Shaping an antibody against ribonuclease VapC

A glutamine on a helix of the bacterial ribonuclease VapC sits at the centre of our site, with loops from both antibody chains gathered around it. Nearby are hydrophobic side chains, an arginine and some acidic residues.

Here is the target: MENRVVIDTSVFLAILLQENDAKQYRQALLDIHKALVSSATMVEMYIVVSHRLGAEGIILLNQMLASDLFEVKSVTPEQAEIAQNGYLRYGKGRDPAGLNFGDLFSYALAKQEDLPLLFKGFDFSKTDLQSAL

And here is the starting antibody Fv: VH: QVQLVESGGVVVQPGGSLRLSCAASGFTFEYVFMHWVRQAPGKGLEWVSLISDQGDYTHYSDSVKGRFTISRDNSKNSLYLQMNSLRTEDTALYYCAKFNNYVGGKYYIDAWGQGTLVTVSS VL: QSVLTQPPSASGTPGQRVTISCSGSSANIFLLFVNWYQHLPGTAPKLLIYSRNKRASGVPDRFSGSKSGTSASLAISGLQSEDEADYYCAALDLNARYVFGGGTKLTVL

Predicted complex (target, then binder):
């Protein structure tokens, strides 16, 4: 009842694009009570999904985000400070993790909430965040 | 009062073509996605096709893709289904159906017509 | 095209509670919404339950919907003779196709 995670754009895209590992992320979500999504991550997803999948993708993204599984969280000044510190430590061009602008909002939410992050790729694996996989 | 009235269902031979129409009223037609759903004799409901509110994208079931074309004319509040290369297994009652008006990212069919019968036989 | 599986038939006597299952996957029922339709012979299908558990306007409260993981259920309490109908679950899939289950014929004995 208490499995809570933060979810990154990369996982939404893996599912919506039906990438080879999409089932792994859907299975991980079956055991999750709540998946927190930064409102900045939500904006990034709408932009990327609109470009990659058009109106079909937006319909599916809206359906997913309307689910009780997902909780959209506002970006706060505290999160902005956490994101700044995350960039100084792990930012692109500063560290092998190479976090970009969008990554920092998932990072900041996960740090603020003290929750593991569900992500695809290697960037976050080189940070101080716990992986939800 | 939402009303969907299908027409155009007739007996047609295999390989033939047929165009179905659906007249819509009682809602703002250009704001909603529209569907065709069919039911073959003794069978369940089978989704056939959808079209977006502005007609900018369409989807088809695998059983009809390449043979059927869904279209709409928002100025006439009308939905159409052009059916080509008809087969006996296309014999069914064809329903016009609409999605709800968008509310919070949730989509479901909330209204149906009475259907129009298409019979494909030689 | 994804598959939603329902039992082909169900039955009960007046006053009983009957449930109808709909088995799907993480790609439809779990991540997306399931809806339920009643189809009485000779009429248009009718929305019963939308968004997993919300009753459509005019639907009696003895109809309820629920979801657990990758499966959904329609429950009918206080079964009445007029509930004899075909019942369908439906959902969008991750290809944005609106998929129906195979349907369940409910007989009231």
């Amino acid at each position: 009842m208490e499995n809570r995670v933060v979810i990154d754009t990369s996982v939404f895209l893996a599912i919506l694009l039906q990438e080879n590992d999409a089932k792994q992320y859907r299975q991980a979500l079956l055991d999750i009570h709540k998946a927190l999504v930064s409102s900045a991550t939500m904006v990034e997803m709408y932009i990327v999904v609109s470009h990659r999948l058009g109106a079909e993708g937006i319909i599916l993204l809206n359906q997913m985000l309307a689910s009780d599984l997902f909780e959209v969280k506002s970006v706060t000044p505290e999160q902005a400070e956490i994101a700044q510190n995350g960039y100084l430590r792990y930012g692109k061009g500063r560290d092998p993790a190479g976090l970009n602008f969008g990554d920092l909002f998932s990072y900041a939410l996960a740090k603020q909430e003290d929750l593991p992050l569900l992500f695809k790729g290697f960037d976050f694996s080189k940070t101080d965040l716990q992986s939800a996989l | 009062q939402v009303q969907l009235v299908e027409s155009g269902g007739v007996v047609v031979q295999p390989g033939g073509s047929l165009r179905l129409s659906c007249a819509a009223s009682g809602f703002t037609f250009e704001y909603v996605f529209m569907h065709w759903v069919r039911q073959a004799p003794g069978k369940g409901l089978e989704w056939v096709s959808l079209i977006s509110d502005q007609g900018d994208y369409t989807h088809y079931s695998d059983s009809v893709k390449g043979r059927f074309t869904i279209s709409r004319d928002n100025s006439k509040n009308s939905l159409y289904l052009q059916m080509n290369s008809l087969r006996t297994e296309d014999t069914a009652l064809y329903y016009c159906a609409k999605f709800n008006n968008y509310v919070g990212g949730k989509y479901y069919i909330d209204a149906w017509g009475q259907g129009t019968l298409v019979t494909v036989s030689s | 095209q994804s598959v939603l599986t329902q039992p082909p038939s169900a039955s009960g006597t007046p006053g009983q509670r009957v449930t109808i299952s709909c088995s799907g996957s993480s790609a439809n029922i779990f991540l997306l919404f399931v809806n339920w339709y009643q189809h009485l012979p000779g009429t248009a299908p009718k929305l019963l339950i939308y968004s997993r558990n919300k009753r459509a306007s005019g639907v009696p409260d003895r109809f309820s919907g629920s979801k657990s993981g990758t499966s959904a259920s329609l429950a009918i309490s206080g079964l009445q003779s007029e509930d004899e109908a075909d019942y369908y679950c439906a959902a969008l899939d991750l290809n944005a196709r609106y998929v129906f289950g195979g349907g369940t014929k409910l007989t009231v004995l």

Every structure and every effect on binding that we discuss is predicted by computer, not measured. Binder residues carry HC or LC, for heavy or light chain, and unlabelled residues are the target's. Numbering is sequential along each chain.

Our glutamine is Q63. At the outset, the HC loops cover the helix from E56 to A66, while the first LC loop reaches across to R26, L29, L30, L69 and F70. Each step applies swaps to the running best and is compared with it.

We begin with LC S26R/F33L, and predicted binding is essentially unchanged. In that first loop, the arginine trades serine's hydrogen bond to R26 for one to Q27. The leucine keeps phenylalanine's contact with Q63 and S67 but misses A66. Gains and losses may simply balance, and we keep the starting design.

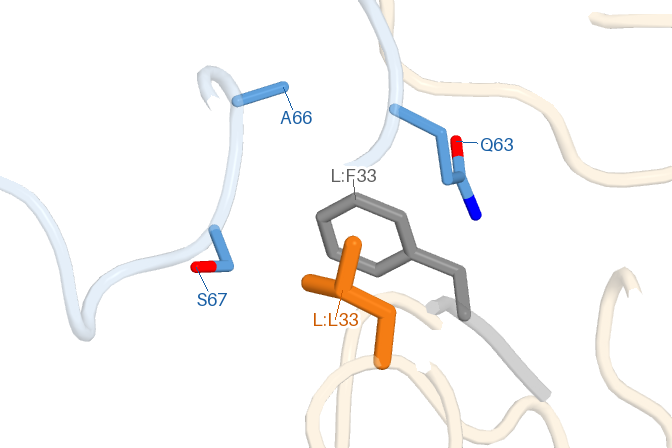
LC F33L beside Q63, A66 and S67, with the old side chain gray, the new one orange and the target's residues blue. Throughout, dashed lines are the polar contacts of just the one model drawn; the description keeps to bonds found in a majority of the models.

Next comes HC Y107H with LC S26Y, and predicted affinity is lower. HC Y107, in the third loop, had lain against I59 and Q63, and LC S26 had bonded to R26. The variant cannot be placed reliably, so there are no new contacts to explain the loss.

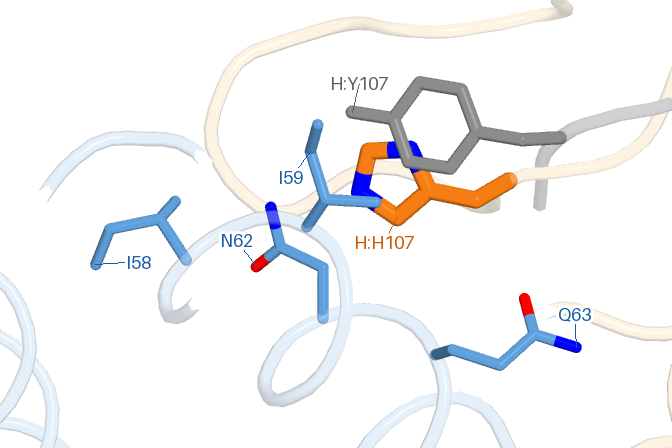
HC Y107H near I59, N62 and Q63.

LC D93Y/A96E, in the third loop, is predicted to be severely damaging. Again the pose is uncertain. LC D93 had only grazed L60, but LC A96 had nestled against E56 and L60, where a larger, negative side chain could plausibly be both crowded and repelled.

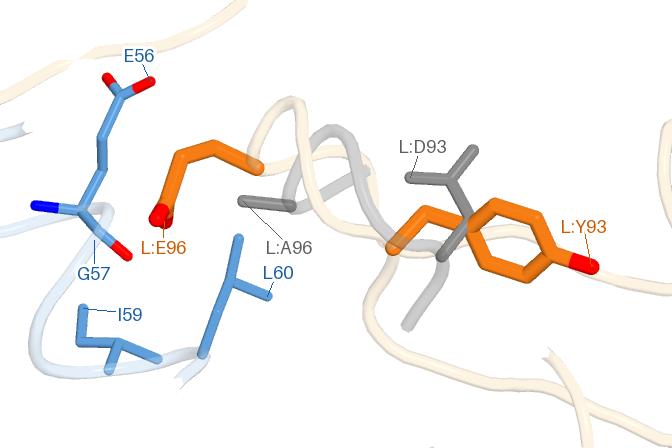
LC D93Y/A96E near E56, I59 and L60.

With LC F30L/F33N/N53R, the modelled interaction gets stronger. LC L30 covers L29, L30 and L69, as the phenylalanine did. LC N33 replaces a ring's contacts with hydrogen bonds to Q63, backbone included. In the second loop, LC R53 forms a salt bridge to D68, which the asparagine never steadily reached, and LC R52 joins it. The new polar pairings probably help, though we cannot separate the swaps. This becomes the running best.

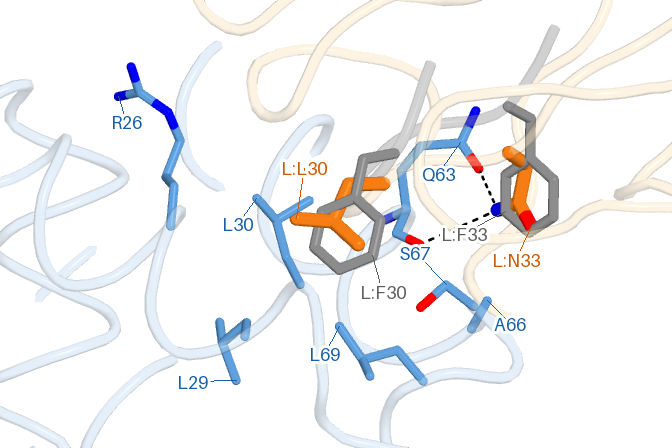
LC F30L/F33N with L29, L30, Q63, S67 and L69.

Now take HC F99W with LC R52N: predicted binding is improved. The tryptophan, in the third HC loop, reaches I59, where phenylalanine had no steady contact. LC N52 hydrogen-bonds to D68 in place of a salt bridge, and LC N33 shifts from Q63 to the D68 backbone. Perhaps one arginine is enough for this aspartate. We carry both swaps forward.

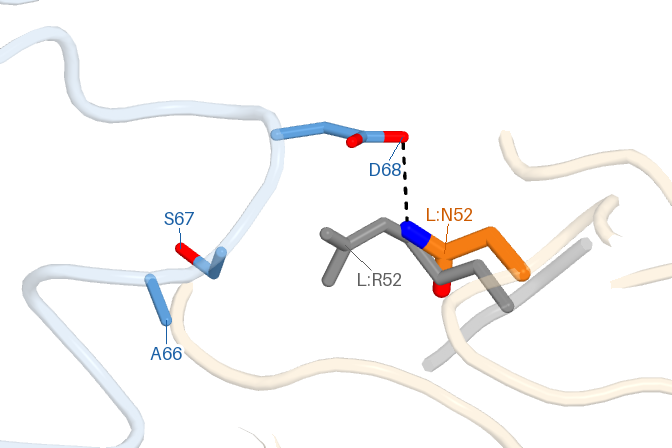
LC R52N beside A66, S67 and D68.

For LC L32F alone, predicted affinity is much higher. The leucine touched Q63 and M64, and the ring extends that contact to L60. LC L92 also settles against L60, and HC Y57 hydrogen-bonds to E56, although HC Y107 loses N62. The larger side chain seems to fill the hydrophobic face of the helix better. This is our new running best.

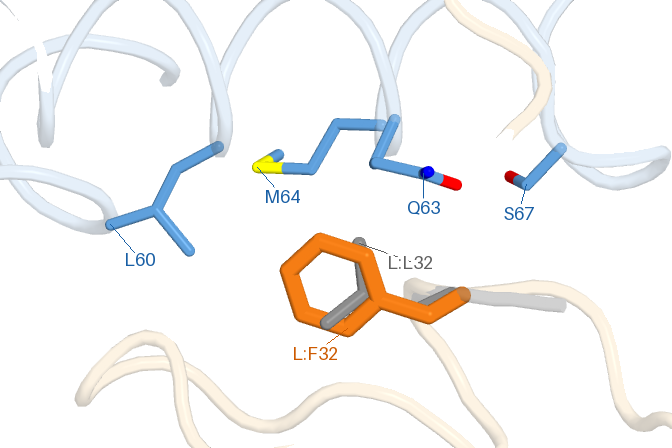
LC L32F against L60, Q63 and M64.

HC Y107W with LC L31E is predicted to be very harmful. The tryptophan keeps tyrosine's contacts with Q63 and adds I59. The glutamate keeps leucine's backbone hydrogen bond to S67, but loses F70 and lies against I15 and M64. A charge among such greasy neighbours is the likelier culprit.

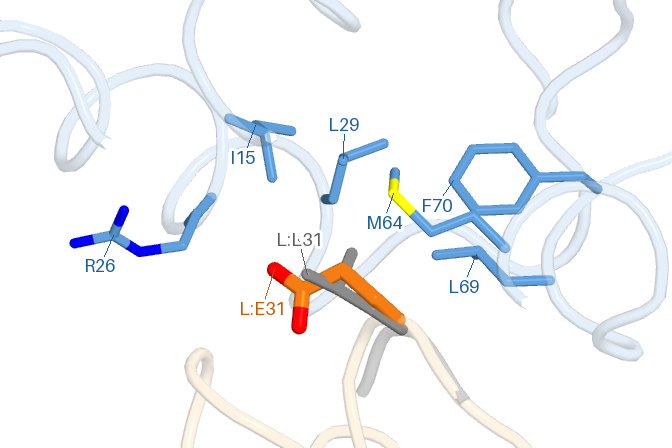
LC L31E among I15, M64 and F70.

Under LC F32L/N33H/R53N, the modelled interaction gets far weaker. Back as leucine, LC 32 loses L60 and M64 and only brushes Q63. The histidine bonds to the backbone of Q63 instead of A66 and D68, and the salt bridge from LC 53 disappears. Undoing the ring probably accounts for part of this, given its effect alone.

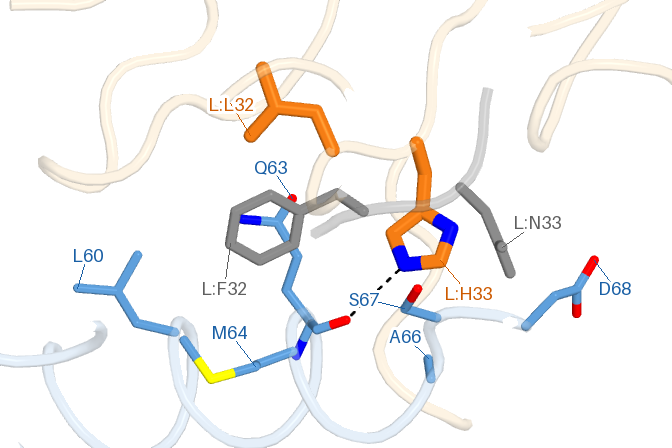
LC F32L/N33H beside L60, Q63, M64 and D68.

Predicted binding is reduced by HC Y57L with LC R53L. In the second HC loop, leucine still meets E56 and I59, but gives up A55 and tyrosine's hydrogen bond to E56. The other leucine cannot form a salt bridge with D68. Both acids lose a polar partner, a plausible cost.

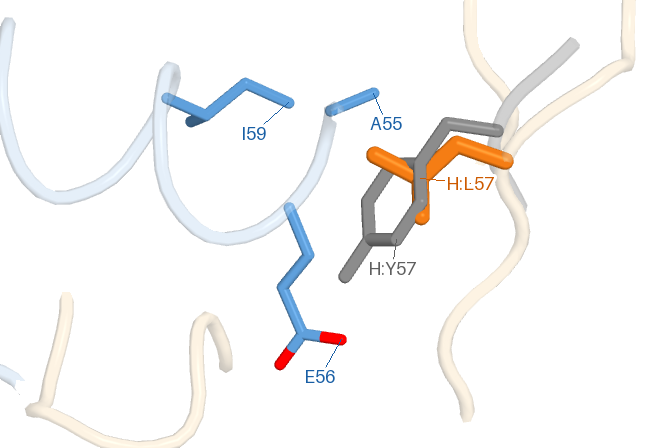
HC Y57L beside A55, E56 and I59.

LC S26Q is predicted to be tolerated, with no clear gain. Glutamine keeps a hydrogen bond to R26 and reaches Q27 and L30, but serine's backbone bond to R26 goes. More contact need not mean a better design, and the serine stays.

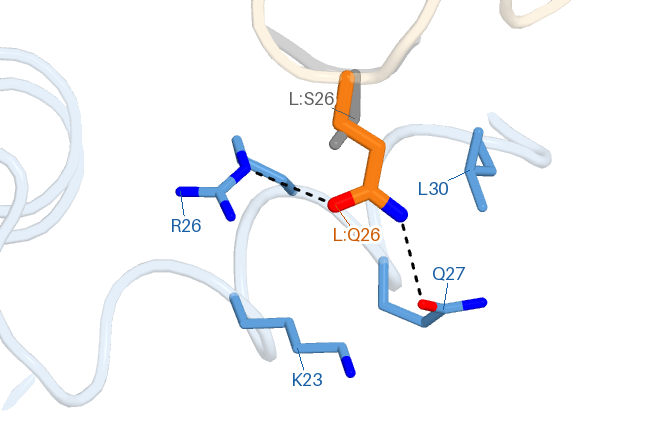
LC S26Q near R26, Q27 and L30.

HC Y102I leaves predicted affinity about where it was. Neither side chain at this third-loop position steadily touches the target, which probably explains the indifference. We keep the tyrosine.

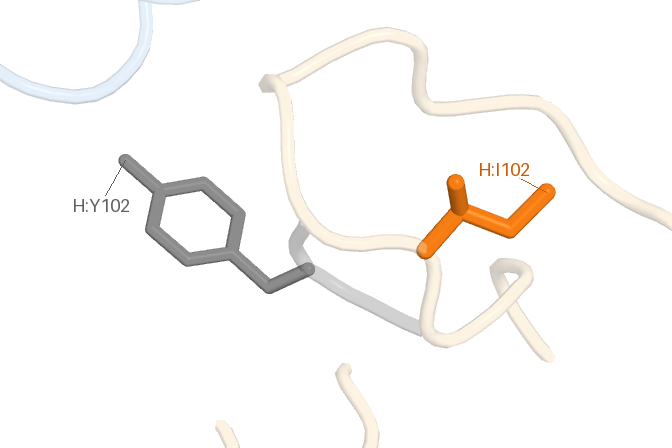
HC Y102I, with the old binder laid onto the new pose and no target residue close enough to draw.

We turn to HC Y107L with LC L30D/L94N, for which predicted binding is sharply reduced. HC 107 loses its backbone bond to Q63 and keeps only glancing contacts. The aspartate withdraws from L29 and L69, and the asparagine lets go of I15. Polar side chains appear ill suited to these hydrophobic spots, though the blame cannot be divided.

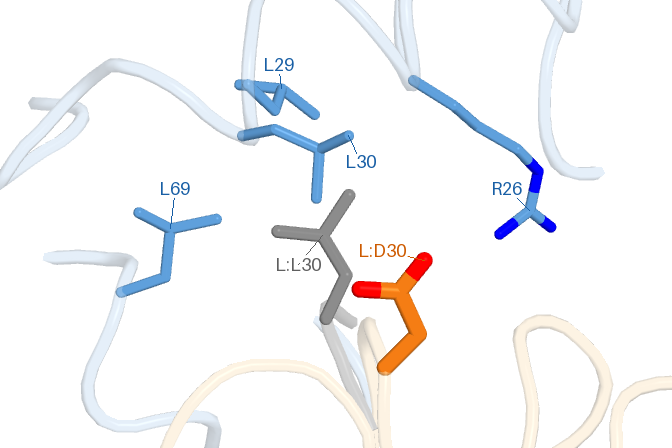
LC L30D near R26, L29, L30 and L69.

LC L30S/N52T is predicted to be damaging. Serine only skims L30 and L69, where leucine also covered R26 and L29. Threonine loses the hydrogen bond to D68, and the bond from LC N33 to that backbone goes too. Either loss could matter.

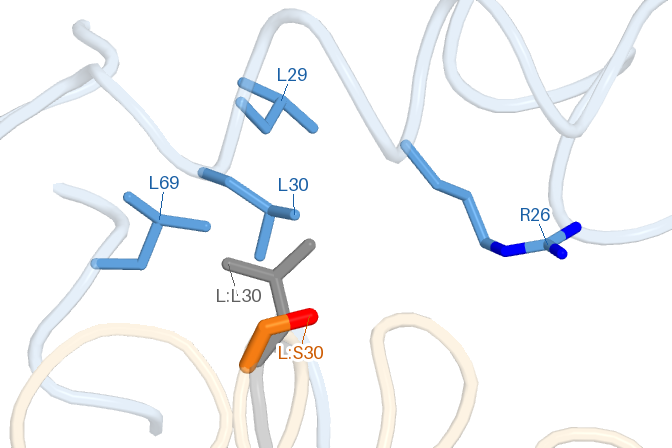
LC L30S near R26, L29, L30 and L69.

For HC Y107R with LC L94Y, predicted affinity is lower. The arginine hardly reaches Q63 and lacks the backbone bond. LC Y94 leaves I15 for Q18 and R26, gaining a backbone hydrogen bond to Q18, which apparently does not make up for the losses.

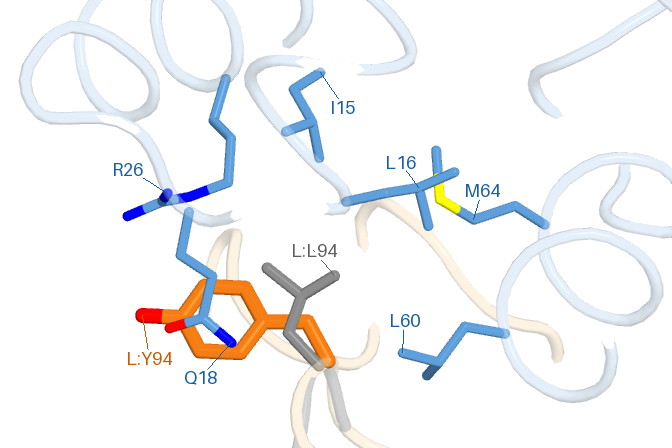
LC L94Y among I15, Q18 and R26.

The modelled interaction gets weaker with LC L30G/R53N. Glycine has no side chain to cover the leucine patch, and asparagine makes only faint contact with D68 where arginine had a salt bridge. LC L31 also slips off M64 and F70, suggesting that the loop loses its seating.

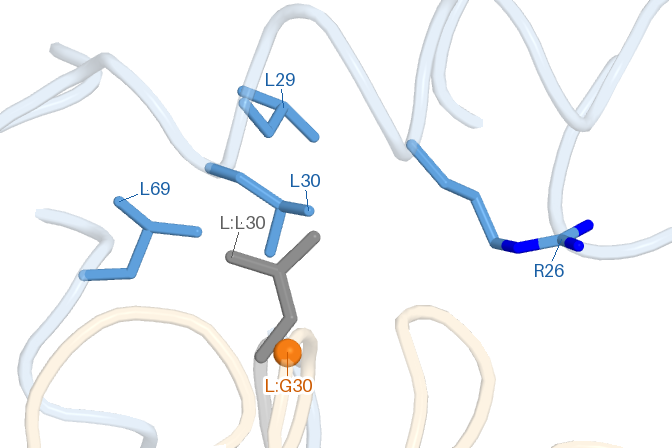
LC L30G near R26, L29, L30 and L69.

The overall best therefore carries HC F99W and LC F30L/L32F/F33N/R52N/N53R. Its predicted binding is greatly improved over the start, and its interface is modelled with confidence, although the HC W99 contact with I59 does not persist.

Here is its sequence: VH: QVQLVESGGVVVQPGGSLRLSCAASGFTFEYVFMHWVRQAPGKGLEWVSLISDQGDYTHYSDSVKGRFTISRDNSKNSLYLQMNSLRTEDTALYYCAKWNNYVGGKYYIDAWGQGTLVTVSS VL: QSVLTQPPSASGTPGQRVTISCSGSSANILLFNVNWYQHLPGTAPKLLIYSNRKRASGVPDRFSGSKSGTSASLAISGLQSEDEADYYCAALDLNARYVFGGGTKLTVL

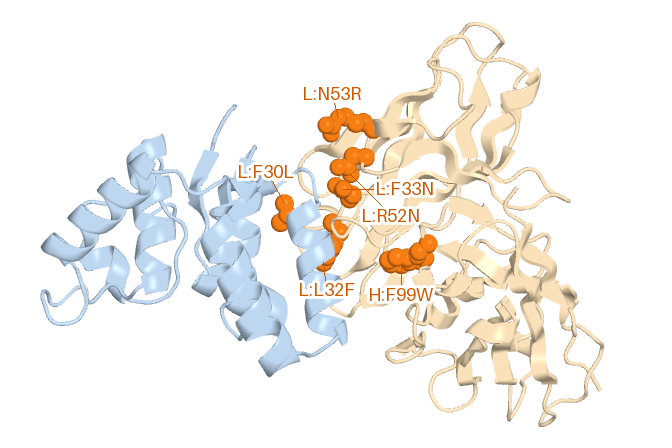
The final complex, with the target pale blue, the binder pale orange and side chains that differ from the start as orange spheres.

So what does VapC want from a binder? Most clearly, the predictions favor phenylalanine over leucine at LC 32, against L60, Q63 and M64. From combined swaps, we infer a preference for hydrophobic side chains at LC 30, over L29, L30 and L69, at LC 31, against M64 and F70, and at LC 94, leucine beside I15. Around D68 they favor arginine at LC 53 and asparagines at LC 33 and 52. They also favor keeping tyrosine at HC 57, for E56, and at HC 107, beside Q63, where every replacement came in a design predicted to bind less well.

LC 26 and HC 102 offer some freedom. The predictions argue against acids at LC 30, 31 or 96, against shrinking LC 30 to serine or glycine, and against stripping E56 and D68 of their polar partners.